# Side-chain swaps in a nanobody against growth inhibitor PemK

This site on the growth inhibitor PemK from Bacteroidota poses a mixed chemical problem. Its leucine and valine side chains lie among flexible lysines and exposed backbone groups, so a binder has to cover nonpolar surface while leaving polar groups with partners or access to water.

Target sequence: MEMNKGDIVLIPFPFTDLSGNKLRPAVILFSKESDIMVCFITSNMKWRDFSDIEIKKTEANGLKVDSVLKVSKIATLDKYLLVGKLGILNSSEIAEMNKILENLLKLK

Starting nanobody sequence: AVQLQASGGGFVQPGGSLRLSCAASGFTLPLVIAGWFRQAPGKEREFVSSINWDTGNTLYADSVKGRFTISRDNSKNTVYLQMNSLRAEDTATYYCAAIFDASRGESDLEMYWGQGTQVTVSS

A model of the two together, with the target as the first chain:
């Protein structure tokens, strides 16, 4: 499965297996043969911090409501848990996410 | 109630082709993504392919990319999987799945499964 950084994908919640039918959107940070690293998207607009990015719904990103990318909510998951792709972030959203990741991970 | 009717499985020799169909009915929520998963005996169910219902954008597992093609017919609420160059490792029960927008003030997406159709690739 070819997954690119910035892709918006759907994963089961809880994300341990495919036994439930609830799904959560997430953004791909990193993909390798058996694993993906993601950060989660939520439609809950109430709690914002410096590591959150507001994502407006668009045709390209496939979100059904305006949402928040919670860049600090990072997880590594088995790739077989992916059940679909909604769309992609735009280039400015990816750039903003990269800046937040650099700060969170103290890469400078 | 949501119903997903899969068909088109069967027996085929290596290198052969099959076309699977899955018709969705009994739903009032918007269909967002439809796709295919497979499960071989003793293995976990794995993703095969999906298609975004609105945009037509597709996603494929690495093991099938270039050999399988997913498509949809919005007027029939049907998703198809064209399977070419079939191999013994493609032998599995194939399940269609559909993801619906069940929003209730939050972004809730729900997935439903169809009955499986057996695909057997054997010389």
């Amino acid at each position: 499965m070819e997954m690119n950084k910035g892709d918006i994908v759907l994963i089961p919640f809880p994300f341990t297996d495919l036994s439930g039918n609830k799904l959560r959107p997430a953004v791909i940070l990193f993909s390798k043969e058996s694993d993906i690293m993601v950060c989660f998207i939520t439609s809950n607009m109430k709690w914002r911090d410096f590591s959150d990015i507001e994502i407006k719904k668009t045709e390209a990103n496939g979100l059904k409501v305006d949402s928040v990318l919670k860049v600090s909510k990072i997880a590594t998951l088995d790739k077989y848990l992916l059940v679909g792709k909604l769309g992609i972030l735009n280039s400015s959203e990816i750039a903003e996410m990269n800046k937040i990741l650099e700060n969170l991970l103290k890469l400078k | 109630a949501v119903q997903l009717q899969a068909s088109g499985g069967g027996f085929v020799q290596p290198g052969g082709s099959l076309r699977l169909s899955c018709a969705a009915s009994g739903f009032t929520l918007p269909l967002v993504i439809a796709g295919w998963f497979r499960q071989a005996p003793g293995k976990e169910r794995e993703f095969v392919s999906s298609i975004n219902w609105d945009t037509g954008n597709t996603l494929y597992a690495d093991s099938v990319k270039g050999r399988f093609t997913i498509s949809r017919d919005n007027s029939k609420n049907t998703v198809y999987l064209q399977m070419n160059s079939l191999r013994a490792e493609d032998t599995a029960t194939y399940y269609c799945a559909a993801i619906f927008d069940a929003s209730r003030g939050e972004s809730d997406l729900e997935m439903y499964w169809g009955q499986g159709t057996q695909v057997t690739v054997s010389s």

All structures and binding effects here come from a structure prediction model, and are plausible estimates rather than measurements. Numbering runs sequentially along each chain, not by an antibody scheme, and residues belong to the binder unless assigned to the target. Each design is compared with the parent sequence, the best one up to that point.

## L59F and E106Q

With L to F at position 59 and E to Q at position 106, the design is probably a weaker binder than the parent sequence. In CDR2, L59 rests against target M1, while E106 in CDR3 only grazes target S43. The variant cannot be placed reliably on the target, so contacts offer no explanation.

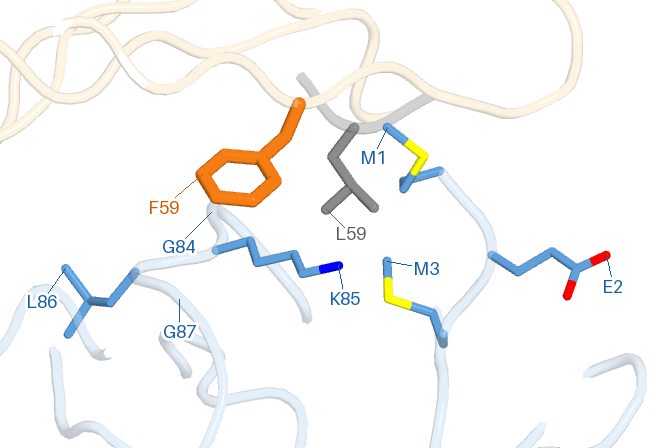
L59F near target M1, M3 and K85, with the old side chain gray, the new one orange and target residues blue. These views use one predicted model apiece and draw its polar contacts as dashes; only those that persist from model to model count as bonds in the text.

## L59M and E106Q

Pairing L to M at position 59 with E to Q at position 106 gives predicted binding that is judged equivalent. The flexible methionine keeps target M1 and reaches target M3, G84 and K85, with no net benefit. Both designs share Q106, which suggests that position 59 accommodates methionine more easily than a rigid phenyl ring.

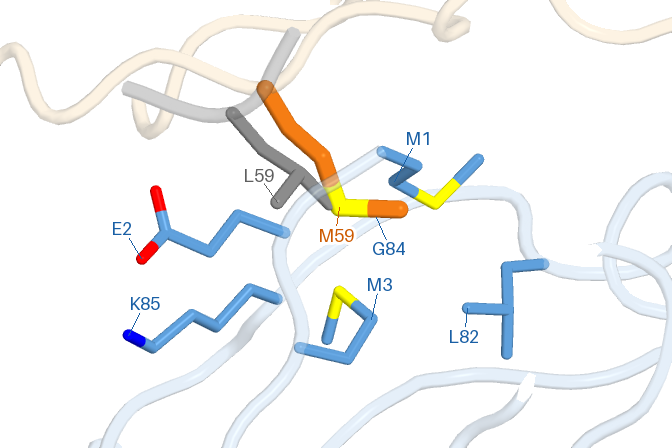
L59M with target M1, M3, G84 and K85.

## S107H and M111I

Given S to H at position 107 and M to I at position 111, both in CDR3, predicted binding rises. S107 offers a backbone hydrogen bond to target S43, whereas histidine lies against target P25, T42, S43, L63 and V65 and hydrogen-bonds to target S67. I111 keeps the backbone pairing with target N21 and the contact with target V83, and adds packing on target N21 and L23. Either swap could help by burying more surface, and both are carried forward.

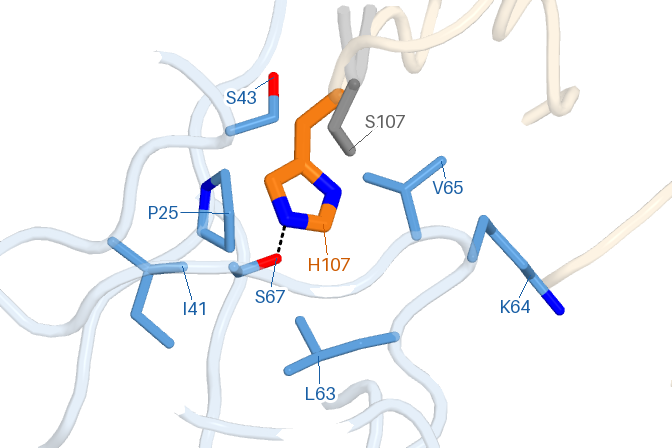
S107H with target P25, S43, L63, V65 and S67.

## I33L

For I to L at position 33, in CDR1, the computed verdict is an impaired binder. Leucine sits more closely against target G84 and K85, but L109 loses target L86 and H107 loses target V65. Moving the side-chain branch may disturb the seating of CDR3.

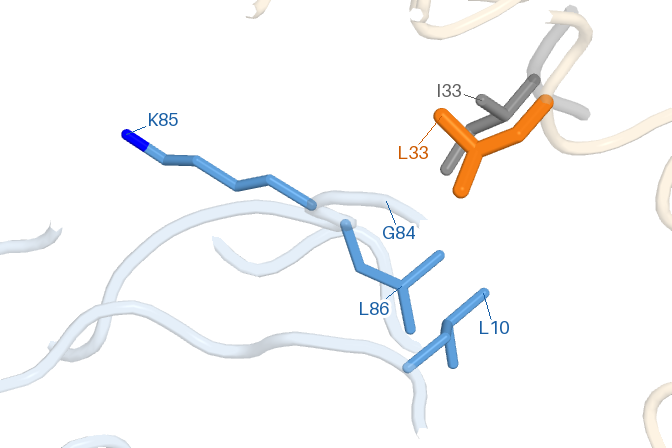
I33L with target L10, G84, K85 and L86.

## I33H and D101I

Swapping I to H at position 33 and D to I at position 101 pushes predicted binding far downward. H33 settles on target L86 while L109 loses that contact, so a polar ring may be displacing useful nonpolar packing. In CDR3, I101 meets target K64 as aspartate does, but neither swap is tested alone.

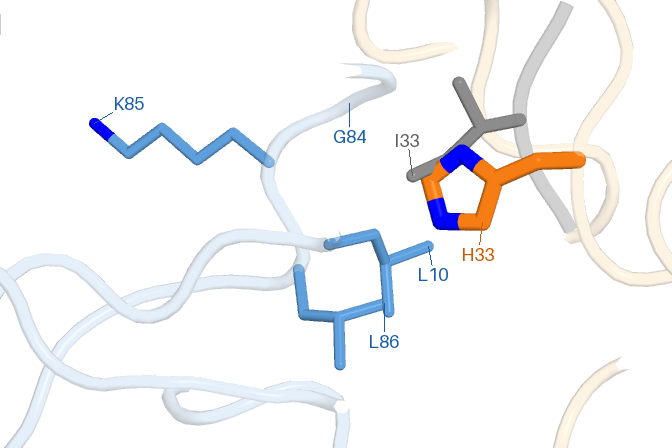
I33H with target L10, G84, K85 and L86.

## L109Y

With L to Y at position 109, the design is probably a stronger binder than the parent sequence. Tyrosine preserves this CDR3 residue's packing on target L10, L23 and L86 and its backbone pairing with target L23, and extends to target P25 and K64. The larger ring appears to fill the nonpolar patch more completely, with a hydroxyl suited to its polar rim. Y109 is carried forward.

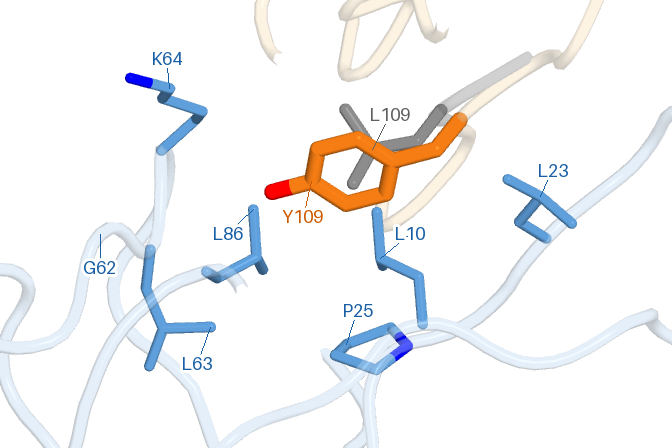
L109Y with target L10, L23, P25, K64 and L86.

## G105R

After G to R at position 105, modelled binding is judged equivalent. Like glycine, arginine only brushes target S43 and V65, suggesting a peripheral part of CDR3. The salt bridge to target K64 passes from D54 to D101, and the parent sequence stands.

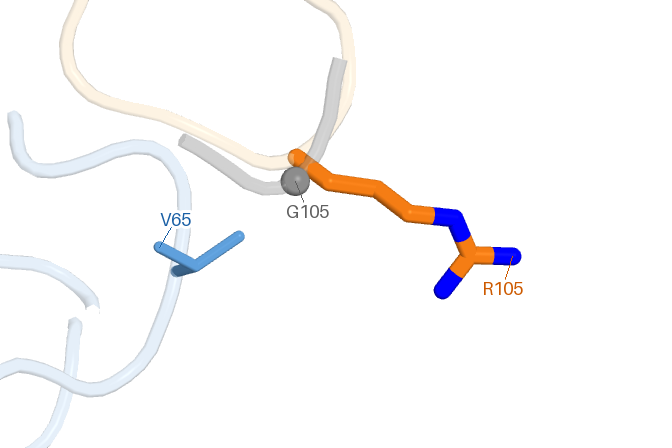
G105R with target V65.

## N52Y, D108E and I111L

Given N to Y at position 52, D to E at position 108 and I to L at position 111, predicted binding drops. Y52 adds bulk to CDR2 without firm contact, the longer E108 lacks aspartate's salt bridge to target K22, and L111 keeps its backbone bond to target N21 but loses the packing there. These effects cannot be separated.

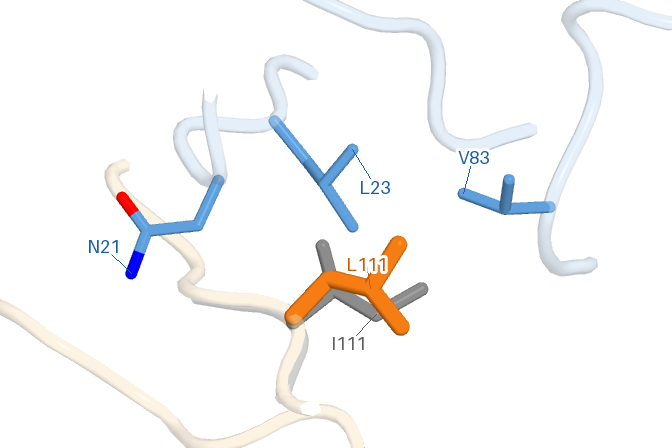
I111L with target N21, L23 and V83.

## E110K

For E to K at position 110, in CDR3, the computed verdict is an equivalent binder. Lysine lies against target N21, and the salt bridges from both E110 and D108 to target K22 disappear. These pairs seem to contribute little net binding, as is common where water competes for the charges.

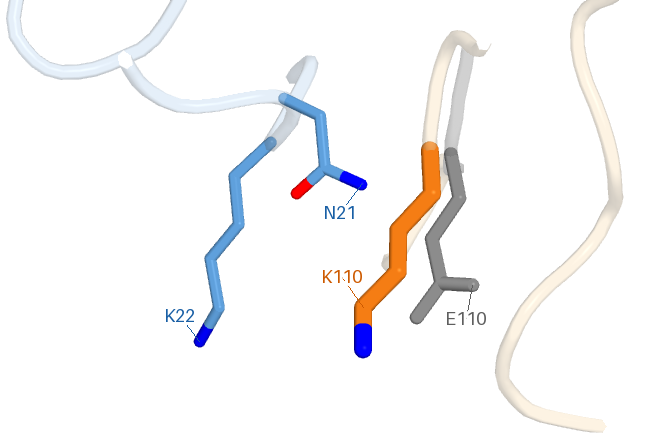
E110K with target N21 and K22.

## D101L, H107N and I111L

Swapping D to L at position 101, H to N at position 107 and I to L at position 111 leaves predicted binding where it is. L101 still meets target K64, and L111 reproduces the contacts of isoleucine. N107 covers less surface than histidine but keeps hydrogen bonds to target S43 and S67. The combination is tolerated but not retained.

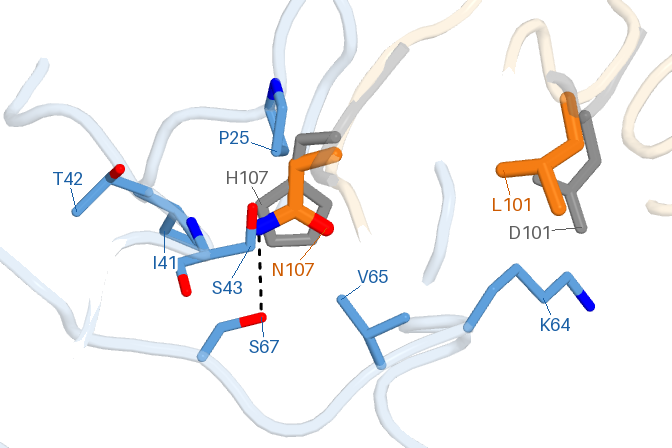
H107N and D101L with target P25, S43, K64 and S67.

## V32W, D101W and I111R

With V to W at position 32, D to W at position 101 and I to R at position 111, the design is probably the weaker binder. Both tryptophans keep target K64, with W32 in CDR1 adding target L10 and L86 and W101 adding target V65. However, Y109 loses target L86, and R111 brings a charge beside target L23 and V83. Crowding or partial burial of that charge may outweigh the added surface.

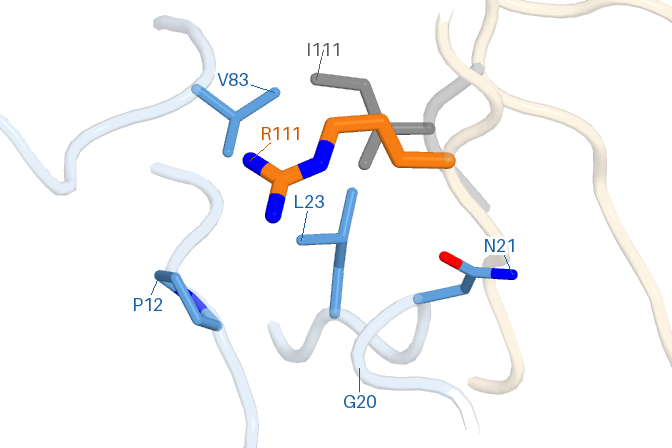
I111R with target N21, L23 and V83.

## E106T, E110Y and I111K

After E to T at position 106, E to Y at position 110 and I to K at position 111, modelled binding is judged far worse. The nanobody shifts, and Y110 meets target V83 in place of glutamate's salt bridge to target K22. Neither T106 nor K111 holds a stable contact. Losing the backbone pairing and nonpolar packing of I111 is a plausible cause, though not an isolated one.

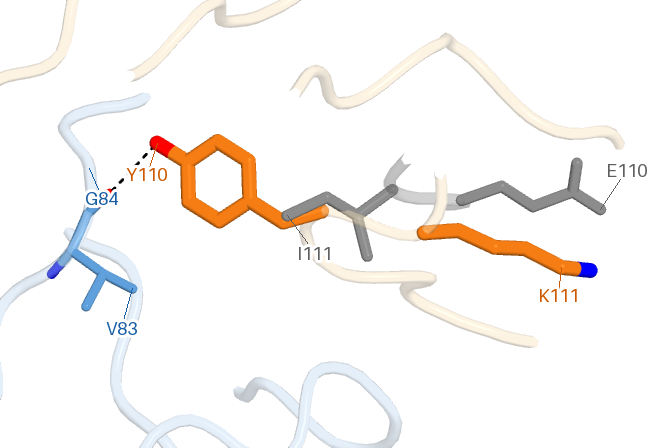
E110Y and I111K with target V83 and G84, the old binder superimposed on the new pose.

## I33L, L59Y and I111L

Given I to L at position 33, L to Y at position 59 and I to L at position 111, predicted binding drops. L33 loses target K85, Y59 trades target M1 for K85, and L111 keeps the existing contacts. Y109 also loses target K64 and L86, echoing the CDR3 disturbance seen with L33 alone.

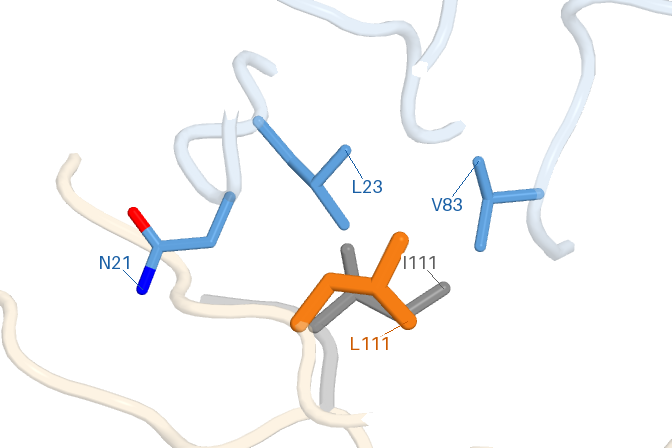
I111L with target N21, L23 and V83.

## E110R

For E to R at position 110, the computed verdict is an equivalent binder. Arginine lies along target N21 and K22, replacing a salt bridge with neighboring positive charges. Together with the lysine design, this suggests that charge matters little here.

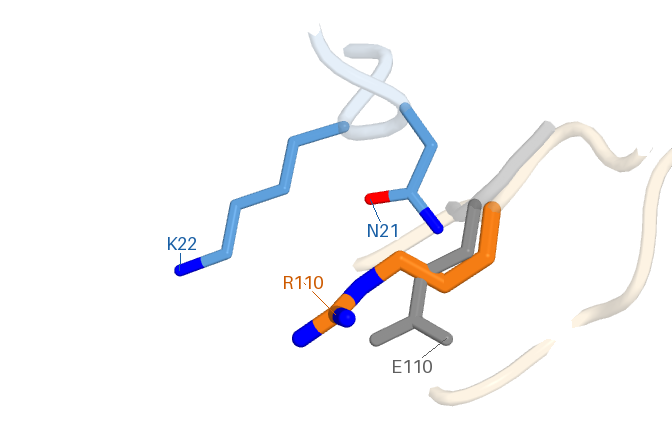
E110R with target N21 and K22.

## I99L and E110D

Swapping I to L at position 99 and E to D at position 110 pushes predicted binding sharply downward. In CDR3, L99 keeps target L10 and L23 but loses target V83, while D110 lacks the bridge to target K22. Because position 110 tolerates charge reversal, the altered shape at 99 is the likelier cause, although this remains an inference.

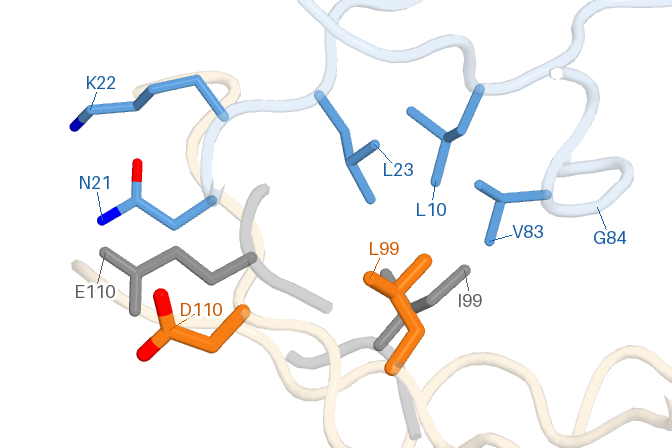
I99L and E110D with target L10, N21, K22, L23 and V83.

## I99Y

With I to Y at position 99, the design is probably a much weaker binder than the parent sequence. Tyrosine keeps target L23 and V83 but loses target L10, while F47 loses target M1 and H107 loses target I41. The ring may be too large for this position, unsettling distant contacts.

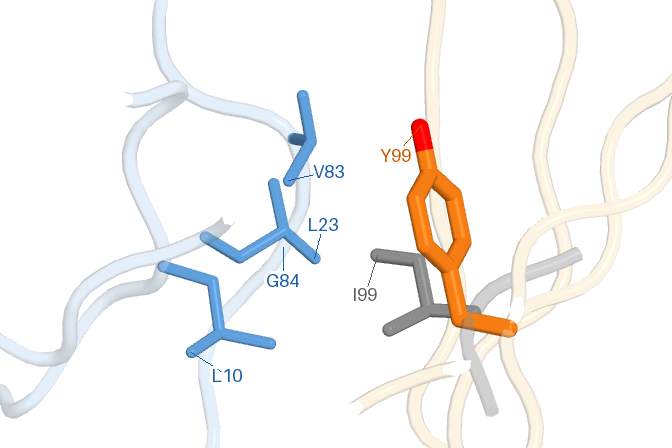
I99Y with target L10, L23, V83 and G84.

## I99V, D101L and H107S

After I to V at position 99, D to L at position 101 and H to S at position 107, modelled binding is judged better. V99 keeps only target L23, L101 stays against target K64, and S107 exchanges the broad contacts of histidine for target K22.

These local changes do not explain the gain. Elsewhere, framework F37 reaches target L18 and N52 hydrogen-bonds to the backbone of target K85 and L86, so smaller side chains may let the nanobody settle differently, though similar contacts also arise in poorer designs. All three swaps are carried forward.

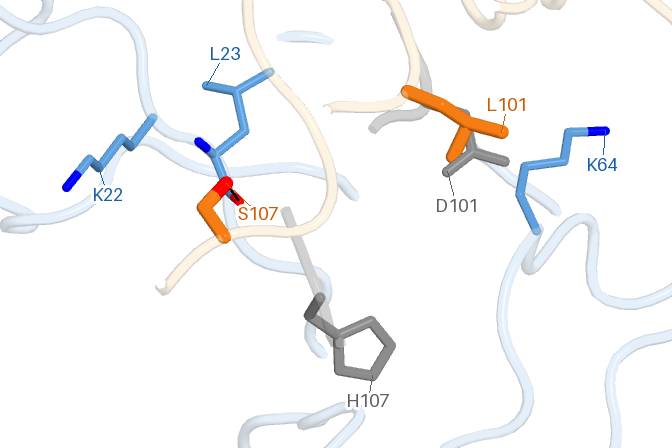
H107S and D101L with target K22, L23 and K64, the old binder superimposed on the new pose.

## Y109R and I111F

Given Y to R at position 109 and I to F at position 111, predicted binding drops steeply. R109 keeps target L10 and the backbone pairing, but loses packing on target P25, K64 and L86 and a hydrogen bond to the target K64 backbone. F111 preserves the contacts of isoleucine, while F37 loses target L18 and V83. Both the missing tyrosine ring and the extra bulk at 111 may contribute.

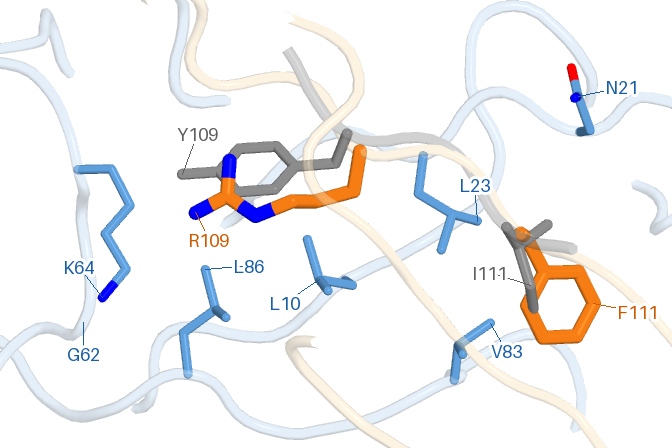
Y109R and I111F with target L10, N21, L23, K64, V83 and L86.

## I33D

For I to D at position 33, the computed verdict is an impaired binder. Isoleucine rests on target G84 and K85, whereas aspartate only skims them. A carboxylate near target L10 and V83 probably sheds water without gaining a charged partner.

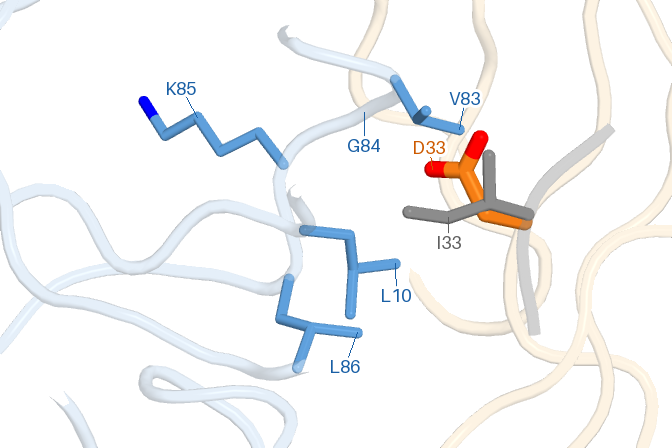
I33D with target L10, V83, G84, K85 and L86.

## I99V, D101L, L109Y and M111I together

The best design overall carries these four CDR3 swaps, with position 107 back at its original serine. It is predicted to bind far better than the start, and its interface is modelled with confidence.

Final sequence: AVQLQASGGGFVQPGGSLRLSCAASGFTLPLVIAGWFRQAPGKEREFVSSINWDTGNTLYADSVKGRFTISRDNSKNTVYLQMNSLRAEDTATYYCAAVFLASRGESDYEIYWGQGTQVTVSS

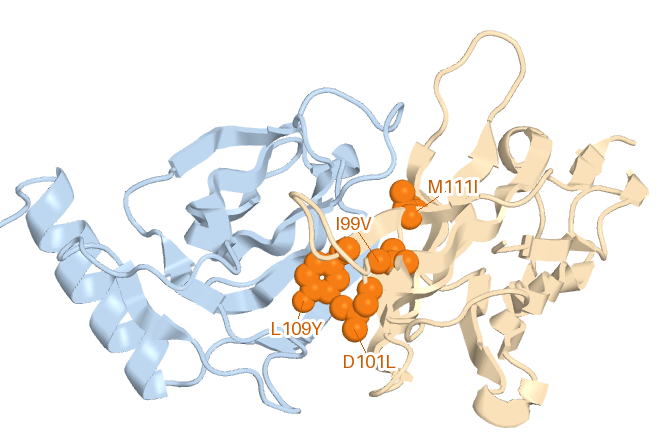
The final complex, with the target pale blue, the binder pale orange and side chains that differ from the start as orange spheres.

## What the predictions favor against PemK

The predictions favor a CDR3 that pairs its backbone with target N21 and L23 while covering the nonpolar patch around target L10, L23, V83 and L86. Tyrosine at 109 has the clearest individual support. Beside it, the preferred residues are an aliphatic one such as isoleucine at 111 and a compact, beta-branched valine or isoleucine at 99.

Around this core, the favored design places I33 on target G84 and K85, N52 against the neighboring target backbone, and V32, D54 and L101 around target K64. Framework F37 and F47 cover target V83, and leucine or methionine suits position 59 beside target M1. Positions 105, 107 and 110 allow more variety.

The predictions argue against tyrosine at 99 and leucine or aspartate at 33. Combined swaps also caution against leucine at 99, aromatic rings at 59 and positive charge at 109 or 111. At this site, a well-fitted nonpolar core appears to matter more than added bulk or salt bridges to target K22.